Nanobody variants against a thiol-disulfide oxidoreductase

Target, a thiol-disulfide oxidoreductase from Alphaproteobacteria: MTHEIQVLYNARCPVCRAEIAHYAGYVDAHGLPVIFQDLNAGGLEHWGISADQAARRLHVRQNDRVLSGVDAFAALWAALPRYRWAARIVALPGLRQVASLIYERVLAPRLYARHLAREAKRAAS

Starting nanobody, numbered sequentially along its chain: QLQLVESGGGLVQAGGSMRLSCAASRNSYNYYMGWHRQAPGKQRELVAKIFNDTTDYADSVKGRFTISRDNTKNTVYLQMNSLKVEDTAVYYCAALSEIYGLDYWGQGTQVTVSS

Computed backbone of the complex, before any changes:
Amino acid sequence: MTHEIQVLYNARCPVCRAEIAHYAGYVDAHGLPVIFQDLNAGGLEHWGISADQAARRLHVRQNDRVLSGVDAFAALWAALPRYRWAARIVALPGLRQVASLIYERVLAPRLYARHLAREAKRAAS
Amino acid sequence: QLQLVESGGGLVQAGGSMRLSCAASRNSYNYYMGWHRQAPGKQRELVAKIFNDTTDYADSVKGRFTISRDNTKNTVYLQMNSLKVEDTAVYYCAALSEIYGLDYWGQGTQVTVSS
């Protein structure tokens, strides 16, 4: 009954879904206890965040703690044997801060802006 | 390839109980596992589904049916209580994935509720 890591992702984001499908394929092939939850399917109460907050960046829940951003990716990678090297590298002082800066200033805002554009189009239909 | 095998169907009197089981051939954590049913002459309908700890039920079975999952056995259960003649159908186990866009179905098991 124990699942080690839960990953909250945006299934309405094509880039995000494609990336998650890659991890899910690896996870399913190796029987790893990693679950990928779509933020659009409800069930956010045990995450303690809104759907808007969830759309702004990746979140991971592990040991009753919620991690976000680069820390969430590091936790996900650490749970995947093939990607553990990436988790170790991003945990290095300096590299973590650079990765976090890039993710928070460049990658996450661009994906979030695309998310908002898609949701505005849905509302106008 | 994910294979689903249903068991537990049969004949039961109205008001009785029955439990259906669906064994998956491998890890199905990232699938919506569920039960669908098809009565003669009707379209297949969703009965219950489960993903992680989240469940959803058709209005016609709420309060009477319970879906559950045993991840150590890769098995999903449907506990059916207070059965009615209207519940008579072939029950299919399904594993549905929004991530992959792939659906897997079991062979179906007959449930017959007699008055």

All structures here are predicted, and every change in binding is a computational model's estimate rather than a measurement.

1. How does the starting nanobody fare with N30L in CDR1, F51V in CDR2, and I99R and Y100H in CDR3? Prediction: The variant ranks lower. Neither it nor the starting design can be placed reliably on the target, so contacts cannot explain the result. The starting design remains the current lead.

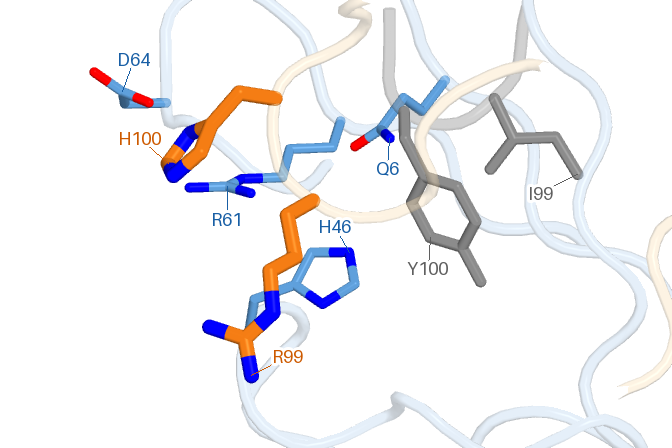
I99R and Y100H near target Q6, H46, R61 and D64, with the old binder laid onto the new pose, old side chains gray, new ones orange and target residues blue. The close-ups each come from a single predicted structure, whose polar contacts are dashed; the text follows the consensus of the predictions, so the two can differ.

2. What does N30M do on its own in CDR1? Prediction: Its predicted effect is negative. A small polar amide becomes a longer, nonpolar side chain. With the binding pose uncertain before and after, the loss cannot be traced to a contact, and N30 stays.

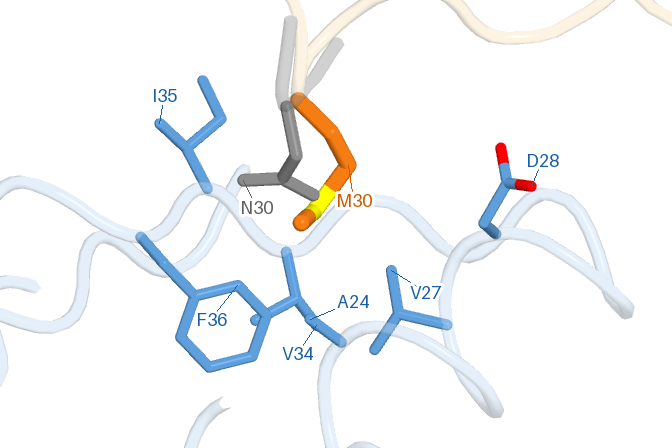
N30M beside target V27, D28, V34 and F36.

3. What follows from placing an acid in CDR2 with F51E? Prediction: By the model, the variant is less likely to bind. There is still no dependable pose, so the result only suggests that an aromatic ring suits this position better than a negative charge. F51 is retained.

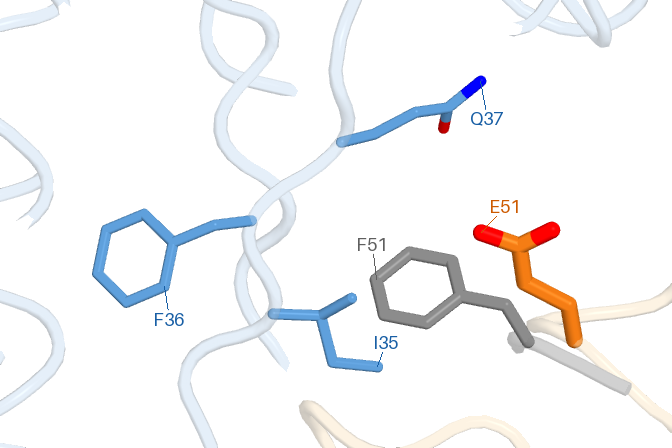
F51E beside target I35, F36 and Q37.

4. How does T54I, also in CDR2, compare with the current lead? Prediction: It ranks higher and becomes the current lead. The nanobody now has a well-defined pose, with I54 resting against target strand residue Q37 and loop residue G43. Trading threonine's hydroxyl for more hydrocarbon plausibly helps cover the surface beside a glycine, which has no side chain to fill the space.

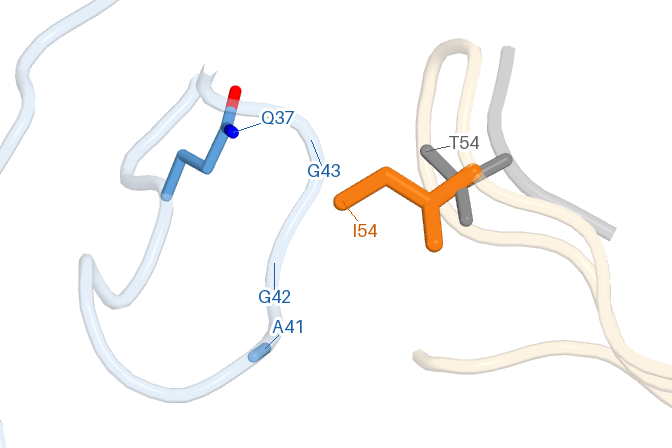
T54I beside target Q37, A41, G42 and G43.

5. What happens with the CDR1 swap Y32H? Prediction: Predicted affinity decreases, so Y32 stays. The tyrosine only grazes target A41, yet with the smaller, more polar histidine the pose becomes uncertain. So light a contact hardly explains this; the tyrosine may instead help shape the binder's own loops.

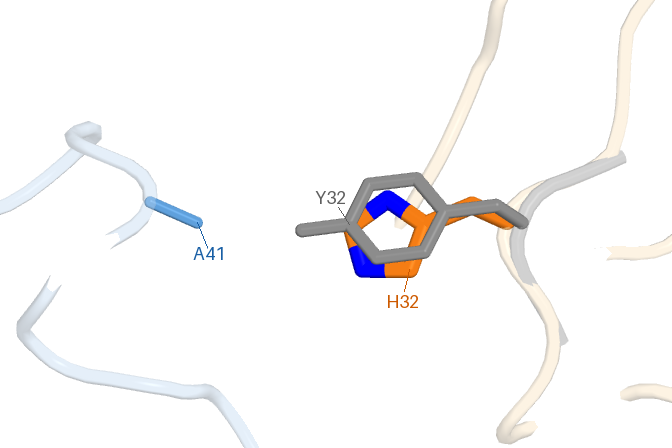
Y32H beside target A41.

6. What comes of combining R26Q and N30D in CDR1 with E98F and Y100R in CDR3? Prediction: The variant ranks far worse and is dropped. In the current lead, binder R26 forms a salt bridge with target D28, and binder N30 hydrogen-bonds to the backbone of target V34 and F36. Binder Y100 lies against target A24 and G25, bonding to the A24 backbone. Binder E98 has a backbone hydrogen bond to target R17 but sits near the like charge of target D38. The variant has no reliable pose. Any relief of repulsion seems outweighed, though no single swap can be blamed.

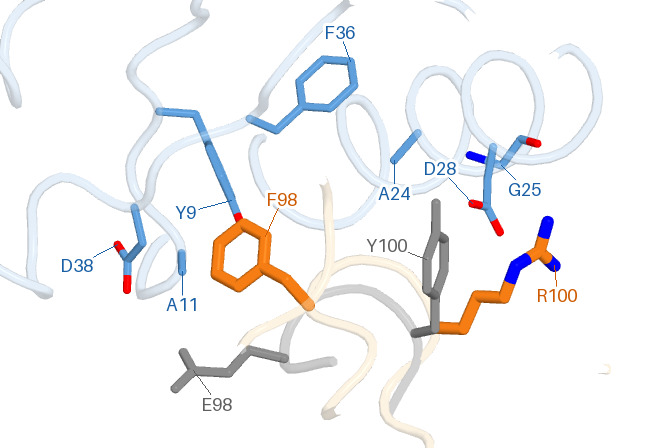
E98F and Y100R near target A24, G25, D28 and D38, with the variant laid onto the earlier pose.

7. How do N27Q and Y32Q in CDR1 fare alongside N52E and D53N in CDR2? Prediction: The predicted effect is strongly negative, and none is kept. Beforehand, binder N27 touches target G31, and binder N52 hydrogen-bonds to target Q6 while leaning on I35. Binder Y32 and D53 just brush target A41 and H46, respectively. Afterward, the placement is uncertain. Lengthening both asparagines may spoil their fit, but the swaps are not tested separately.

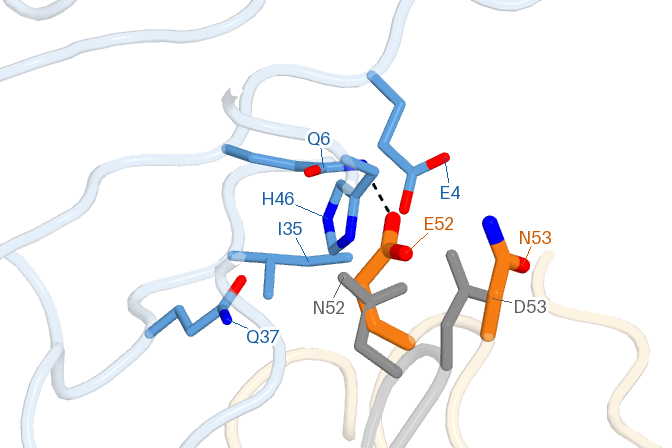
N52E and D53N beside target Q6, I35, Q37 and H46.

8. What does a branched hydrocarbon, introduced by N30I, do in CDR1? Prediction: The model finds binding much less likely, and N30 stays. Its amide bonds to the backbone of target strand residues V34 and F36. An isoleucine side chain cannot form hydrogen bonds, which probably explains why the variant loses its defined pose.

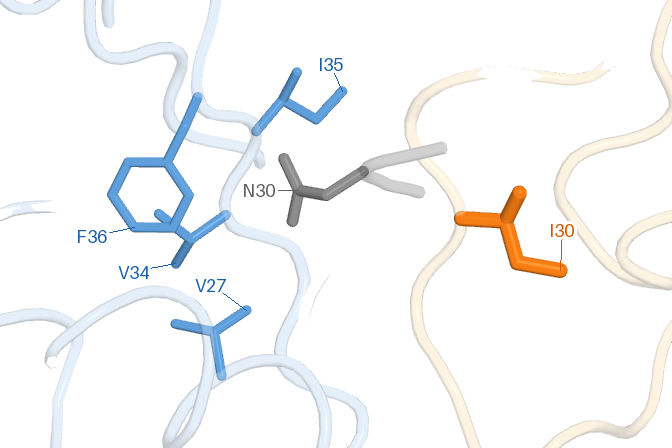
N30I near target V27, V34, I35 and F36, with the variant laid onto the earlier pose.

9. What is the effect of removing a CDR3 hydroxyl with Y100F? Prediction: Predicted affinity increases, making this the current lead. The tyrosine's hydrogen bond to the target A24 backbone disappears, as does binder E98's backbone bond to target R17. The ring still covers target helix residues A24 and G25 and now meets D28 too. This patch of small residues seems to favor a plain nonpolar ring, perhaps because a hydroxyl must shed water to sit there.

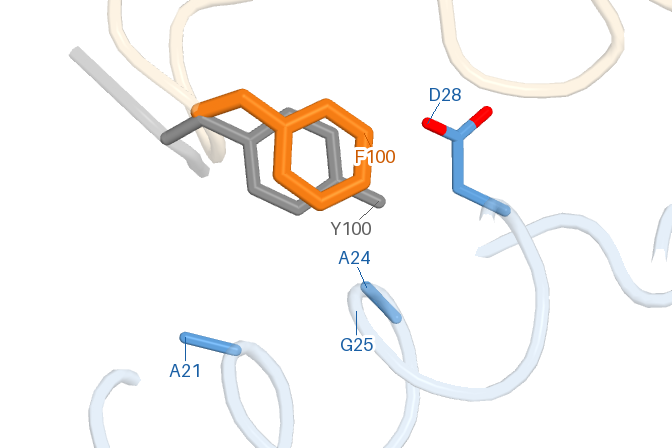
Y100F beside target A21, A24, G25 and D28.

10. How does a variant with N27Y, Y29W, N52Y and F100Y, spread over all three CDRs, compare? Prediction: It ranks far lower, leaving the current lead in place. Binder Y27 keeps the contact with target G31, while binder W29 retains target P33 and I35 and trades L32 for E4. Binder Y52 keeps the hydrogen bond to target Q6, adds one to E4, and presses against both and I35. Binder Y100 bonds to the backbone of target A24 and G25 but now packs against A24 alone. These contacts do not explain so large a drop, and added hydrogen bonds evidently guarantee no gain.

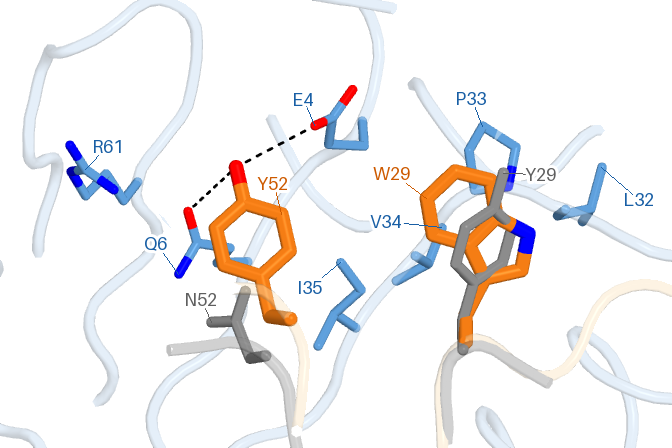
Y29W and N52Y beside target E4, Q6, L32, P33 and I35.

11. What happens when F51Q puts a neutral amide in CDR2? Prediction: Predicted affinity decreases sharply, and F51 stays. Its ring lies across target strand residues I35 and Q37, whereas glutamine leaves the pose unresolved. Since glutamate also ranks lower here, losing the nonpolar ring is a likelier common cause than charge.

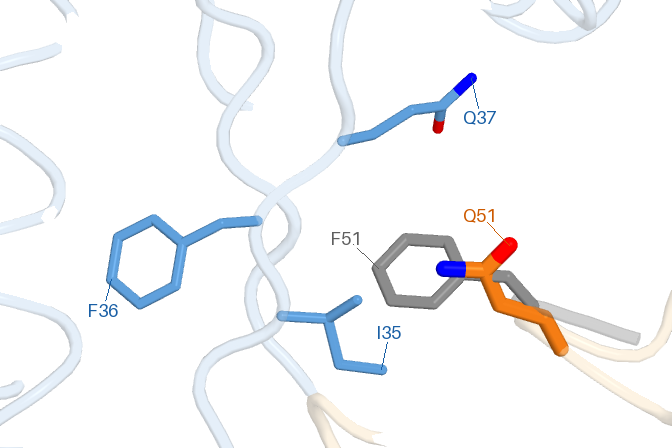
F51Q beside target I35, F36 and Q37.

12. What results from Y31F in CDR1, D53E and T55I in CDR2, and S97N in CDR3? Prediction: The variant ranks better, and all four swaps enter the current lead. Binder E53 keeps the contact with target H46 and gains a salt bridge to target R61, plausibly through its longer reach. Binder F31 loses the tyrosine's hydrogen bond to target D28 and only skims that residue. Binder positions 55 and 97 make no lasting target contact before or after. Elsewhere, binder I99 gains contact with target F36, and binder F100 moves off target D28. The salt bridge is an appealing explanation, but no variant isolates it.

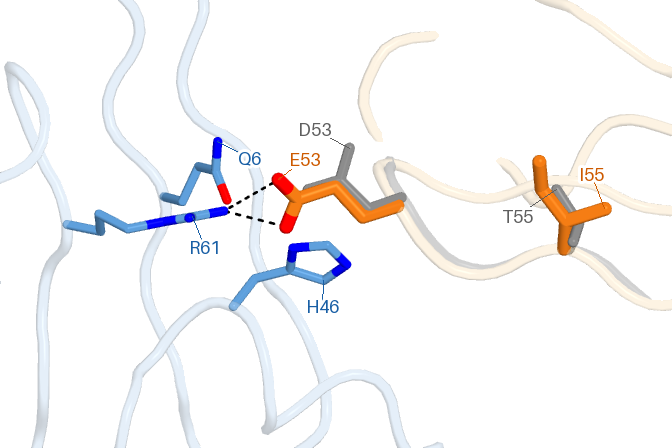
D53E and T55I with target Q6, H46 and R61.

13. How does shortening a CDR3 side chain with I99V affect the design? Prediction: The predicted effect is negative, so I99 remains. Isoleucine spans target A21 and A24 on the helix and F36 on the strand, while valine reaches only A21. The extra carbon appears to help fill the nonpolar space between them.

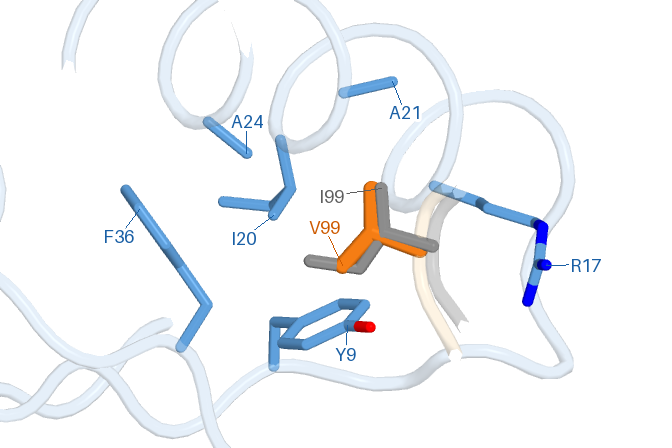
I99V beside target I20, A21, A24 and F36.

14. What does a large aromatic side chain do in CDR1, as in N30W? Prediction: This variant ranks far worse and is set aside. The asparagine's bonds to the backbone of target V34 and F36 give way to an uncertain pose. Together with the methionine and isoleucine results, this suggests that the site needs a compact hydrogen-bonding group.

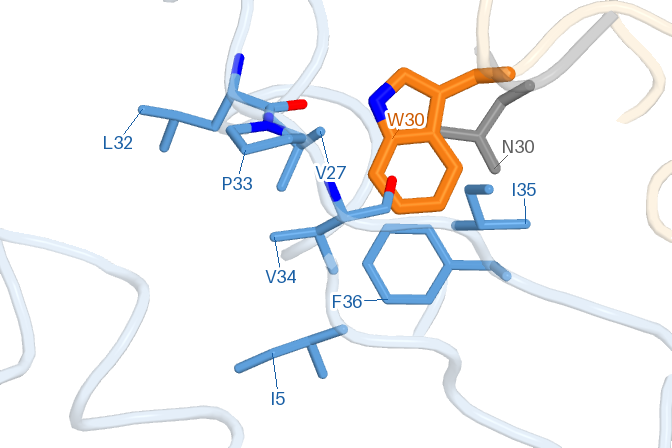
N30W near target V27, L32, V34 and F36, with the variant laid onto the earlier pose.

15. How does R26N in CDR1 fare when paired with F100Y in CDR3? Prediction: The pair makes binding less likely, by the model, and is not kept. The short, neutral N26 loses arginine's salt bridge to target D28 and finds no stable partner. Binder Y100 gives up target A21, stays against A24 and G25, and bonds to their backbone. Both it and binder N30 gain hydrogen bonds to target D28. These apparently fail to repay the lost charge pair and nonpolar contact.

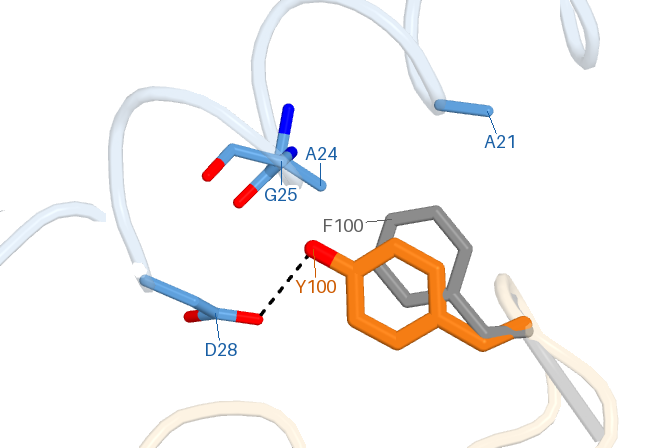
F100Y beside target A21, A24, G25 and D28.

16. What about Y29F in CDR1 with F100H in CDR3? Prediction: The variant ranks lower, and the current lead stands. Binder F29 keeps target loop residues L32 and P33 and adds I35. Binder H100 still touches target A21 and A24 and bonds to the A21 backbone, but loses G25. A more polar ring may suit the helix less well, although either swap could be responsible.

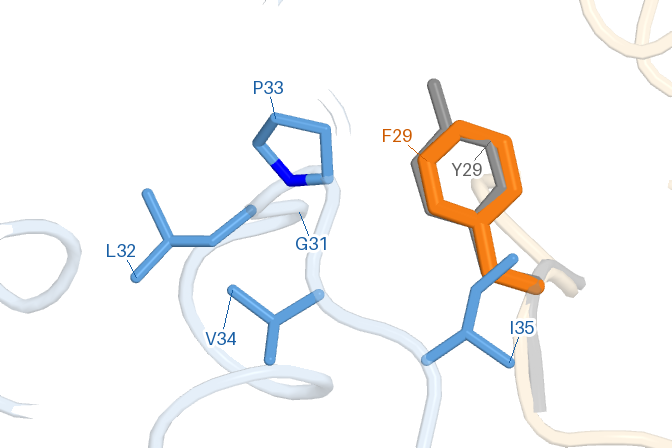
Y29F beside target L32, P33 and I35.

17. What does F100Y do by itself in CDR3? Prediction: Predicted affinity decreases, so F100 stays. Tyrosine keeps target A24 and G25 but exchanges A21 for contact and a hydrogen bond with D28. Binder E98 also regains its backbone bond to target R17. The result mirrors variant 9 and supports the inference that nonpolar contact is worth more here than the hydroxyl's bonds.

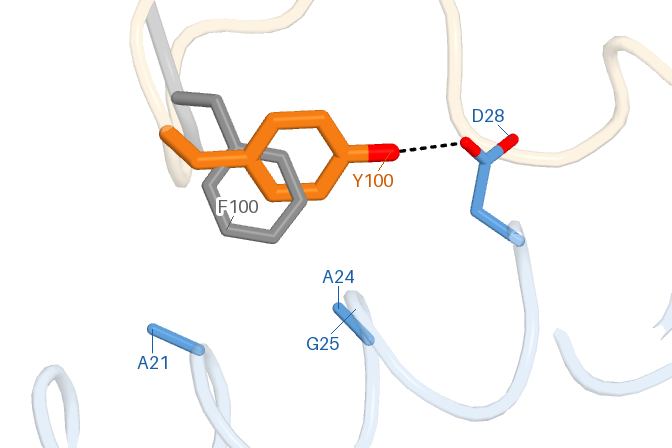
F100Y with target A21, A24, G25 and D28.

18. What follows from E98K and D103E, both in CDR3? Prediction: The predicted effect is positive, and both join the current lead. Neither position touches the target consistently, before or after. Elsewhere, binder N27 gains a hydrogen bond to the backbone of target D28. Direct contacts do not explain the gain; reversing the charge at position 98 or shifting the loops might contribute.

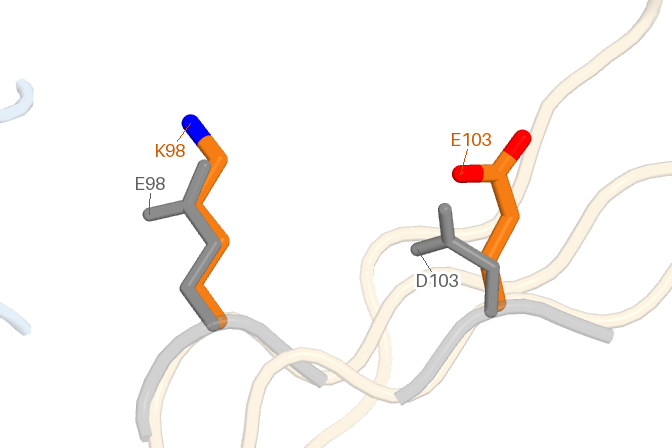
E98K and D103E, with no target residue close enough to be drawn.

The best design is variant 18, which ranks far higher than the start and has a confidently predicted interface. It carries Y31F, D53E, T54I, T55I, S97N, E98K, Y100F and D103E.

Its sequence: QLQLVESGGGLVQAGGSMRLSCAASRNSYNFYMGWHRQAPGKQRELVAKIFNEIIDYADSVKGRFTISRDNTKNTVYLQMNSLKVEDTAVYYCAALNKIFGLEYWGQGTQVTVSS

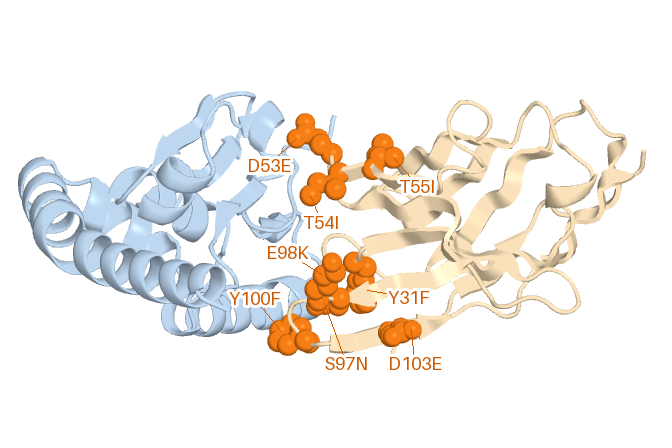
The whole final complex, with the target pale blue, the binder pale orange and side chains that differ from the start as orange spheres.

Along the target's V34 to Q37 strand, the predictions favor a small amide at binder position 30 to bond with the backbone, a phenylalanine at 51 to cover the strand, and an isoleucine at 54 to meet Q37 and the following loop. Against the target helix bearing A21, A24 and G25, they favor nonpolar side chains in CDR3: isoleucine at 99, long enough to reach target F36 as well, and phenylalanine at 100. Single swaps support each of these choices.

Other preferences rest on modelled contacts and combined swaps, so they are less certain. They include a positive charge at binder 26 for target D28, and glutamate at binder 53 for target R61. Asparagines at binder 27 and 52 supply hydrogen bonds, the first to the target D28 backbone and the second to target Q6 and Q37, while binder Y29 covers target L32 and P33.

In the binder, the predictions argue against replacing N30 with nonpolar or bulky residues, making position 51 or 100 more polar, shortening I99, or exchanging Y32 for histidine. At the helix especially, they favor close nonpolar contact over an extra hydrogen bond.